# Antibody variants against a TrmH family RNA methyltransferase

Target, a TrmH family RNA methyltransferase from the Parcubacteria group (possibly one domain of it): MKKENPKKDDGDLQSDKLGAFEFKSKTLSYDQNKPRNRADYLKWLTDEEVKKYLTEQKLNYGVLIMNLLYDNNAGNIVRSANAFGASEIILYGHKTFDRRASVGSEFYEYFRHIKFTEDIDAIFAEYEVVVAVENNSGAMPLADFKWNPTQKTLMIFGQESGGIPKEILNKCDHVVEISQFGSVRSLNVAVAAGIIMNDYCTKTRGNI

Starting antibody Fv, numbered sequentially along each chain: VH: QVQLQQSGPDVVRPGVSVKISCKGSGYPFIQYLMHWVKQSHAKSLEWIGVIRVYNGETKYNQKFKGKAAITVDKSSSTAYLELARLTSEDSAIYYCASSLPRKGMRYWGQGTSVTVSS VL: DIVLTQSPATLSVTPGDSVSLSCRASQTVSIYLHWYQQKSHESPRLLIKYAKFLLSGIPSRFSGSGSGTDFTLSINSVETEDFGMYFCQQTYDYPLTFGAGTKLELK

Structure prediction before any mutation:
Amino acid sequence: MKKENPKKDDGDLQSDKLGAFEFKSKTLSYDQNKPRNRADYLKWLTDEEVKKYLTEQKLNYGVLIMNLLYDNNAGNIVRSANAFGASEIILYGHKTFDRRASVGSEFYEYFRHIKFTEDIDAIFAEYEVVVAVENNSGAMPLADFKWNPTQKTLMIFGQESGGIPKEILNKCDHVVEISQFGSVRSLNVAVAAGIIMNDYCTKTRGNI
Amino acid sequence: QVQLQQSGPDVVRPGVSVKISCKGSGYPFIQYLMHWVKQSHAKSLEWIGVIRVYNGETKYNQKFKGKAAITVDKSSSTAYLELARLTSEDSAIYYCASSLPRKGMRYWGQGTSVTVSS
Amino acid sequence: DIVLTQSPATLSVTPGDSVSLSCRASQTVSIYLHWYQQKSHESPRLLIKYAKFLLSGIPSRFSGSGSGTDFTLSINSVETEDFGMYFCQQTYDYPLTFGAGTKLELK
Repeated sequence: MKKENPKKDDGDLQSDKLGAFEFKSKTLSYDQNKPRNRADYLKWLTDEEVKKYLTEQKLNYGVLIMNLLYDNNAGNIVRSANAFGASEIILYGHKTFDRRASVGSEFYEYFRHIKFTEDIDAIFAEYEVVVAVENNSGAMPLADFKWNPTQKTLMIFGQESGGIPKEILNKCDHVVEISQFGSVRSLNVAVAAGIIMNDYCTKTRGNI
Repeated sequence: QVQLQQSGPDVVRPGVSVKISCKGSGYPFIQYLMHWVKQSHAKSLEWIGVIRVYNGETKYNQKFKGKAAITVDKSSSTAYLELARLTSEDSAIYYCASSLPRKGMRYWGQGTSVTVSS
Repeated sequence: DIVLTQSPATLSVTPGDSVSLSCRASQTVSIYLHWYQQKSHESPRLLIKYAKFLLSGIPSRFSGSGSGTDFTLSINSVETEDFGMYFCQQTYDYPLTFGAGTKLELK
């Protein structure tokens, strides 16, 4: 069925958030009967256009997820990586994660997979800065930490049980912790990942 | 613009100590490691040791244990190398250099010449 | 201690020549091998990290290769500004160590 879009409203929300990004929005590309989970300002774009737009918005950091046990944390970290503009996602260990936790955001992301015990040196060498997120003595508080957006940065997030293997942790350039003032020993790893990625955005990226 | 500014040259007698300073600017000094490197007149380079500026943790080349002490003043962004009981073998150029762990030394000071003469 | 052996000790060349400098480690250093240039009366300058990755601002005529124990720095079409000392250095294990250097000089 040929369906003409209503003439594009000069809707301020769509224009403001997309900035100067240009589309061919002659037809409604978003299928309301098979919606992909996406923010409202992206409704008029095709899946390809959304990926192009998000790729142009990506920041100079990637994430590496310790995916050694099947849990929801990897999917939740993927969701946060999408929200905070990570340039790529590296899965260490198992190559799959629960896509219900990522709510379709994985479609727009760039992935690599590293088998257990291989190639971590080569991956770390591709990045100028490798930052582990770990709550231990000697870690630098996030509040004191400075991101450099001109340096290609890799953020490493551990497994909920066991954290980051010591051999990998010893190869990281920085170990950063989120300061805690309560009774728990640590935050959930996916929550910690969201806080760290948001901190990067806040410290390096202006309003979007 | 990154700069590591070292203290000026020293001419000293055998048996005394010297303290060399290295002031960092233009980069997040506290997040980096500070190394000290000796370059003898034969142009060979020897790693003396390193300090992790944030927490003061040090590691030394065994050859320099008891000879060298590395410290840092975070508030002034200044690292120090103290060399004890100098002999003629300690005459060299001493560099500070800043790096991240396991990476090459990206930022270098201009060098400090130490001459031990009787 | 990991010993780094550089060869040759001296390379005499004319501008436009292509050269290779060797660094051999006494045991594996994986990819944790770095190359420095030091010109007369200057501090060392990091050229290549992790055996093969050029730092920003380093001319593309420089390249590095190798892993494990055998490493090479290559200069394609040497220019007059390239003369000086070249050092390899490992960060695989403490103590960190340097090679003795290769002098690149005008023939």

All structures and outcomes here were computed, and none has been tested in the laboratory.

## 1. Heavy-chain 52 and 54

The first variant combined heavy-chain R52→E and Y54→K in CDR-H2. R52 had grazed the target's D173, while Y54 lay against its M140 and P141.

Predicted affinity fell sharply, and the starting sequence remained the parent. The complex could not be modelled reliably. An acid near D173 and a charge replacing a ring on a nonpolar patch were both plausible liabilities.

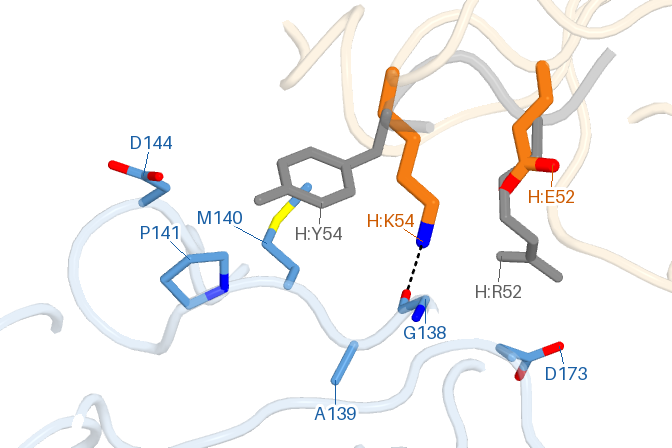
Heavy-chain R52→E and Y54→K near target M140, P141 and D173, with old side chains gray, new ones orange and target residues blue. Throughout, dashed lines are the polar contacts of just the one model drawn; some don't hold up in repeat predictions, and the text doesn't count them.

## 2. Heavy-chain 52

Heavy-chain R52→V alone replaced the arginine that brushed target D173.

This variant had lower predicted affinity and was dropped. V52 made no lasting target contact, and heavy-chain R102 lost its packing on target K171. Perhaps the bulk of arginine had helped support the neighboring loops.

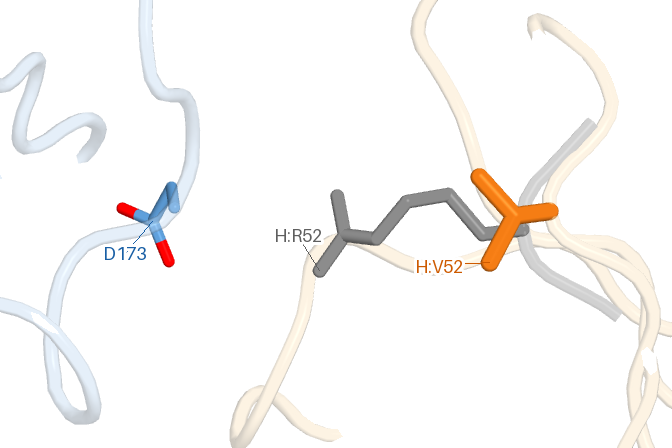
Heavy-chain R52→V with target D173.

## 3. Heavy-chain 103 and light-chain 53

Heavy-chain K103→M was paired with light-chain F53→W. K103, in CDR-H3, had formed a salt bridge with target D173, and F53, in CDR-L2, had only skimmed target A125.

Predicted affinity was lower, so the parent sequence stayed. W53 reached target E126, but M103 held no steady contact. Losing the charge pair was the likelier cause, though the swaps were not separated.

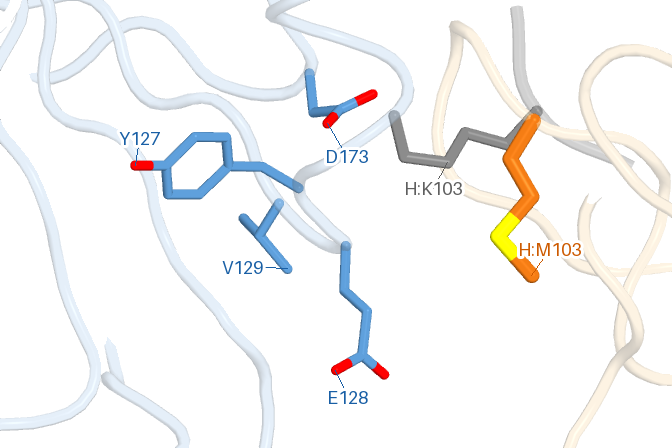
Heavy-chain K103→M near target E128 and D173.

## 4. Heavy-chain 54 and 103

Heavy-chain Y54→W enlarged the ring on target M140 and P141, and heavy-chain K103→R changed the partner of target D173.

Together they raised predicted affinity, and this variant became the parent sequence. W54 spread over target G138, A139 and M140. R103 kept the salt bridge and added hydrogen bonds to the target backbone at F124, Y127 and E128. Arginine's broad guanidinium group can serve more acceptors at once than lysine's amine, which may have helped, but either swap could have supplied the gain.

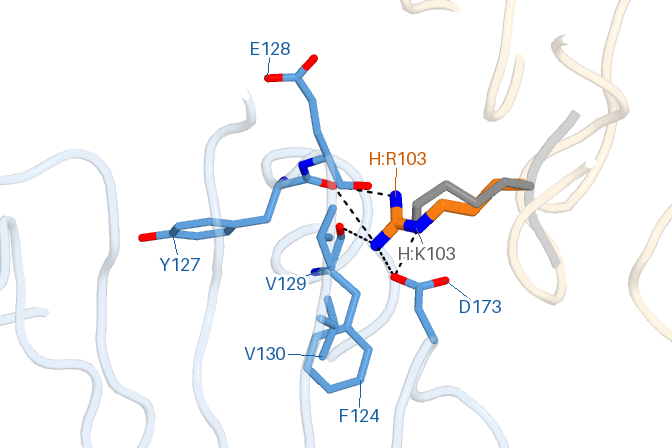
Heavy-chain K103→R among target F124, Y127, E128 and D173.

## 5. Heavy-chain 101

Heavy-chain P101→N replaced a CDR-H3 proline that had rested on target D173.

Predicted affinity was higher, and the swap was carried forward. N101 packed on target C172 and D173, hydrogen-bonded to the backbone of N170 and C172, and bonded to D173 through its own backbone. Proline has neither a polar side chain nor a backbone NH, so asparagine probably satisfied groups that proline could not.

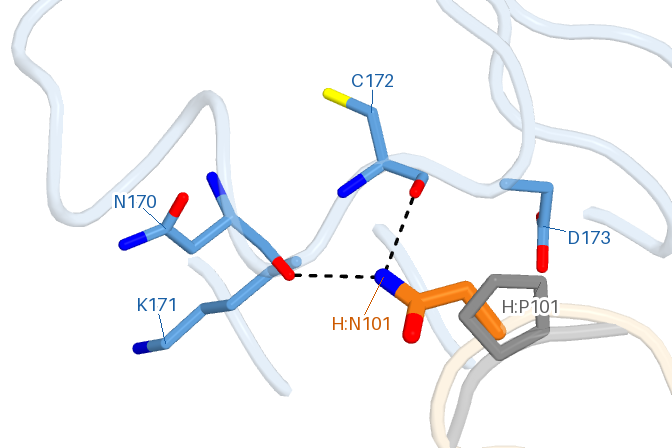
Heavy-chain P101→N beside target N170, C172 and D173.

## 6. Heavy-chain 105

Heavy-chain M105→F altered a CDR-H3 residue with no consistent target contact.

Predicted affinity was essentially unchanged, and M105 was retained. F105 did not engage the target either, suggesting that the ring was tolerated but had nothing to add.

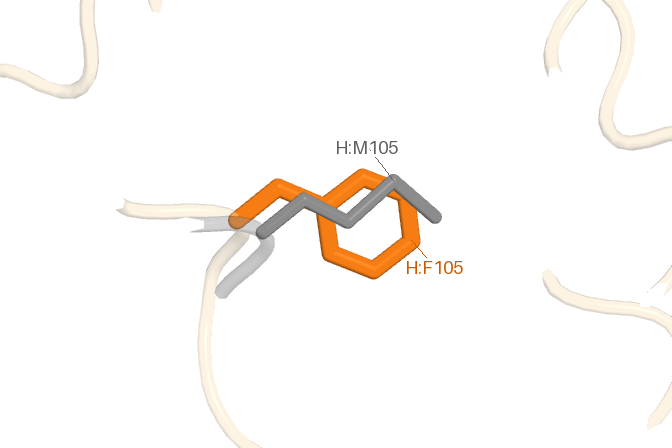
Heavy-chain M105→F, with no target residue near enough to be drawn.

## 7. Light-chain 53

Light-chain F53→H changed a ring that by now packed on target A125.

The swap made little difference to predicted affinity and was not kept. H53 lay on the same alanine, whose small methyl group apparently suited either ring.

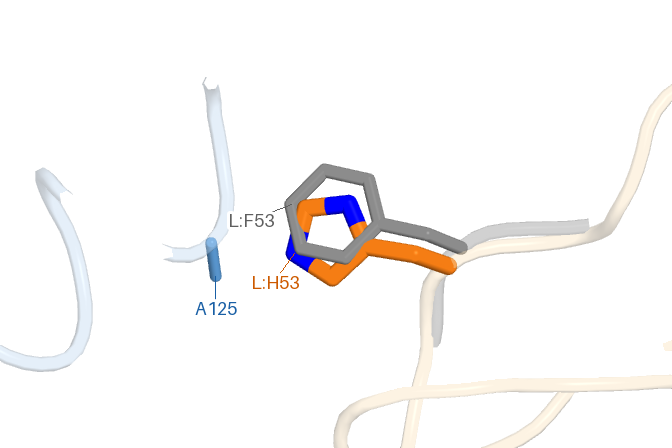
Light-chain F53→H next to target A125.

## 8. Heavy-chain 55 and 100–102

This variant carried heavy-chain N55→L, L100→N, N101→H and R102→Q. N55 had grazed target G138, L100 had packed on target D173, and N101 had bonded to target N170, C172 and D173. R102 had bonded to the target's N170 backbone and leaned on K171.

Predicted affinity was much lower, and the parent sequence stood. H101 kept the hydrogen bonds but lost the packing, while Q102 only brushed N170 and K171. N100 still met D173, L55 settled on G138, and heavy-chain P28 picked up target K146. A loosened CDR-H3 may have outweighed these additions, though no single swap could be blamed.

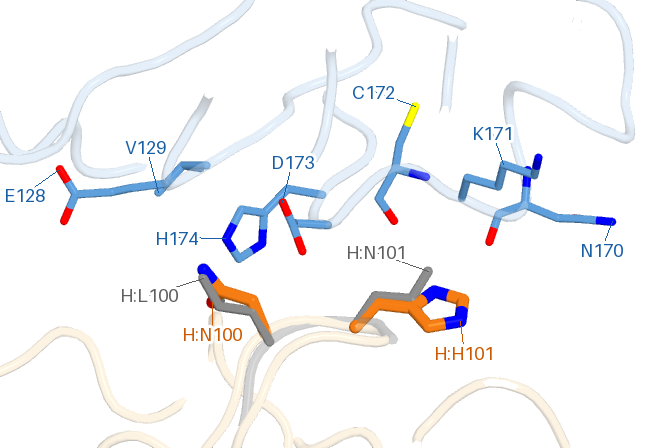
Heavy-chain L100→N and N101→H near target N170, C172 and D173.

## 9. Heavy-chain 28 and 54, light-chain 50 and 53

Heavy-chain P28→D and W54→Y were combined with light-chain Y50→F and F53→Y. P28, in CDR-H1, had no steady contact in the parent sequence, W54 covered target G138 through P141, and both light-chain rings sat on target A125.

The combination gave higher predicted affinity and became the new parent sequence. D28 just reached target K146, Y54 packed only on M140, and both light-chain rings stayed on A125. Heavy-chain R103 regained a bond to the target's F124 backbone, which had lapsed, while N101 lost its packing but kept its hydrogen bonds. Attraction between D28 and K146 may have contributed, but the contacts did not clearly explain the gain. Tryptophan at 54 was evidently dispensable.

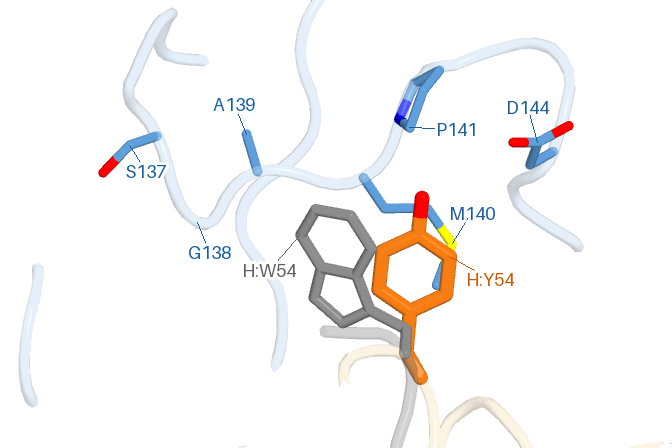
Heavy-chain W54→Y beside target G138, A139, M140 and P141.

## 10. Heavy-chain 52 and light-chain 53

Heavy-chain R52→W replaced the arginine at the fringe of target D173, and light-chain Y53→F removed a hydroxyl from a ring on target A125.

Predicted affinity held about level, leaving the parent sequence in place. W52 had no stable target contact, F53 stayed on A125, and heavy-chain Q31 gained packing on target H174. Given the result with valine, size may have mattered more than positive charge at 52, although the second swap blurred the comparison.

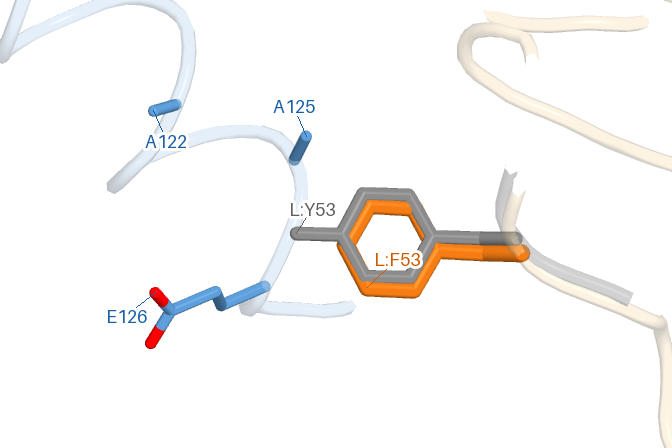
Light-chain Y53→F with target A122, A125 and E126.

## 11. Light-chain 30, 32, 50 and 53

The swaps here were light-chain S30→A, Y32→F, F50→G and Y53→R. In CDR-L1, S30 and Y32 had both hydrogen-bonded to target D121, while F50 and Y53 had flanked target A125.

Predicted affinity dropped, and the variant was set aside. Without their hydroxyls, A30 merely grazed D121 and F32 only packed on it, while G50 lost touch with the target. R53 bonded to the A125 backbone and packed on A125 and target E126, but this apparently did not repay the loss of two hydrogen bonds and a ring.

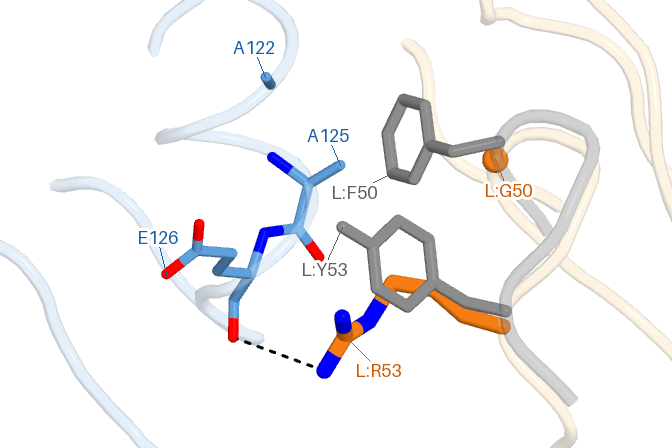
Light-chain F50→G and Y53→R near target A122, A125 and E126.

## 12. Heavy-chain 100–102 and light-chain 31

Heavy-chain L100→R, N101→Y and R102→Y came with light-chain I31→T. The three heavy-chain residues had engaged the target from N170 to D173, and I31 had packed on target D121.

A steep fall in predicted affinity left the parent sequence unchanged. No dependable binding geometry emerged, so new contacts could not be read. Larger side chains at 100 and 101 might have crowded the loop off the target backbone.

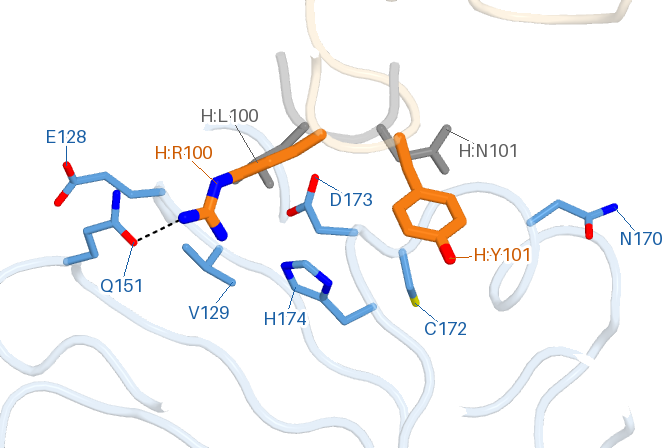
Heavy-chain L100→R and N101→Y near target N170, C172, D173 and H174.

## 13. Heavy-chain 28 and 106, light-chain 50 and 53

Heavy-chain D28→P and light-chain F50→Y and Y53→F restored starting residues, alongside heavy-chain R106→L. D28 had lightly touched target K146, the rings had packed on target A125, and R106 had no persistent contact.

The variant came out lower in predicted affinity and was not adopted. Neither P28 nor L106 engaged the target, both rings remained on A125, and heavy-chain R103 lost its bond to the target's F124 backbone. That bond had appeared with the gain in variant 9, hinting at an indirect effect, but R106→L could also have been responsible.

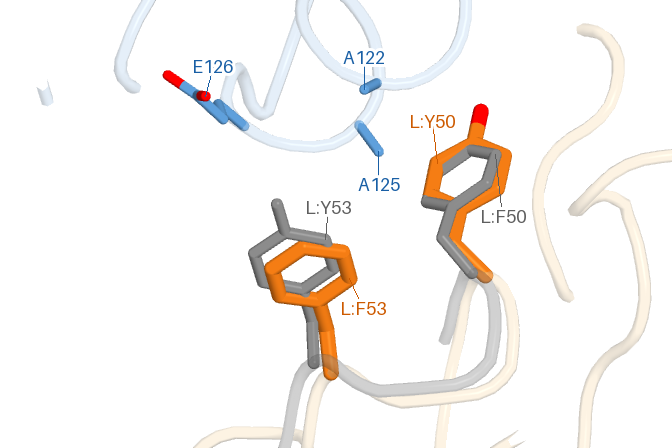
Light-chain F50→Y and Y53→F beside target A122, A125 and E126.

## 14. Heavy-chain 101, light-chain 31, 32 and 50

Heavy-chain N101→P was joined by light-chain I31→V, Y32→S and F50→Y. N101 had bonded to target N170, C172 and D173, I31 and Y32 had contacted target D121, and F50 had rested on target A125.

Predicted affinity was lower, so the parent sequence was kept. P101 only packed on D173 and S32 lost the target, while V31 and Y50 preserved their packing. Heavy-chain D28 formed a salt bridge with target K146, and light-chain S30 bonded to target D119. These probably failed to offset the hydrogen bonds lost at 101 and 32, consistent with variant 5.

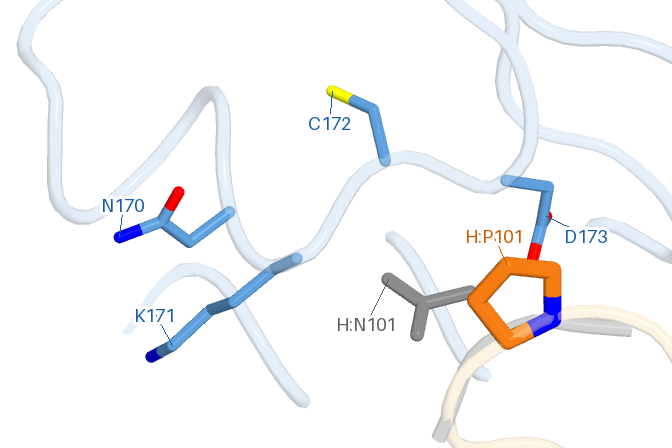
Heavy-chain N101→P near target N170, C172 and D173.

## The resulting antibody

The best design was variant 9: VH: QVQLQQSGPDVVRPGVSVKISCKGSGYDFIQYLMHWVKQSHAKSLEWIGVIRVYNGETKYNQKFKGKAAITVDKSSSTAYLELARLTSEDSAIYYCASSLNRRGMRYWGQGTSVTVSS VL: DIVLTQSPATLSVTPGDSVSLSCRASQTVSIYLHWYQQKSHESPRLLIKFAKYLLSGIPSRFSGSGSGTDFTLSINSVETEDFGMYFCQQTYDYPLTFGAGTKLELK

It differed from the start by heavy-chain P28→D, P101→N and K103→R and light-chain Y50→F and F53→Y. Its predicted affinity was far higher, and its interface was modelled with confidence.

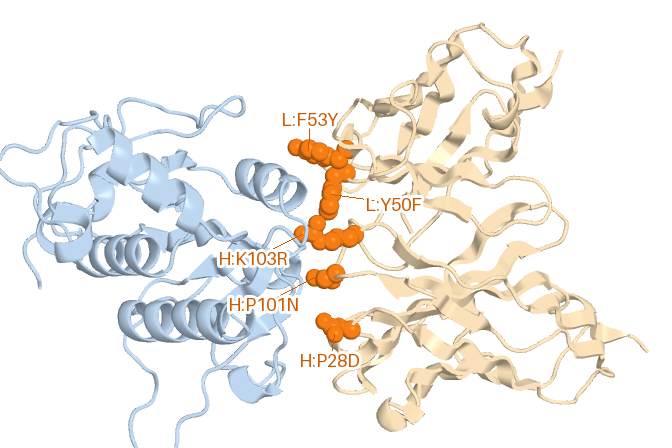
The final complex, with the target pale blue, the antibody pale orange and the side chains that differ from the start as orange spheres.

## What the predictions favored

The interface centered on CDR-H3 meeting target D173 and the exposed backbone nearby. The predictions favored asparagine at heavy-chain 101, the only gain traced to a single swap, and arginine at 103, which paired with D173 and reached the target's F124 and Y127 backbone. Heavy-chain L100 and R102 completed this patch.

On the light chain, the preferred designs kept hydroxyls at 30 and 32 for target D121, with I31 packed alongside, and rings at 50 and 53 over target A125. The choice of ring at 53 seemed flexible. On the heavy chain, they kept an aromatic at 54 on target M140, Q31 against target F145 and K146, and Y32 bonded to target Q151. The case for an acid at 28 was weaker.

The predictions argued against proline at heavy-chain 101 and valine at 52. With less certainty, because the swaps came in groups, they also disfavored removing the charge at 103, putting E52 and K54 into CDR-H2, stripping the CDR-L1 hydroxyls, and replacing heavy-chain 100–102 all at once.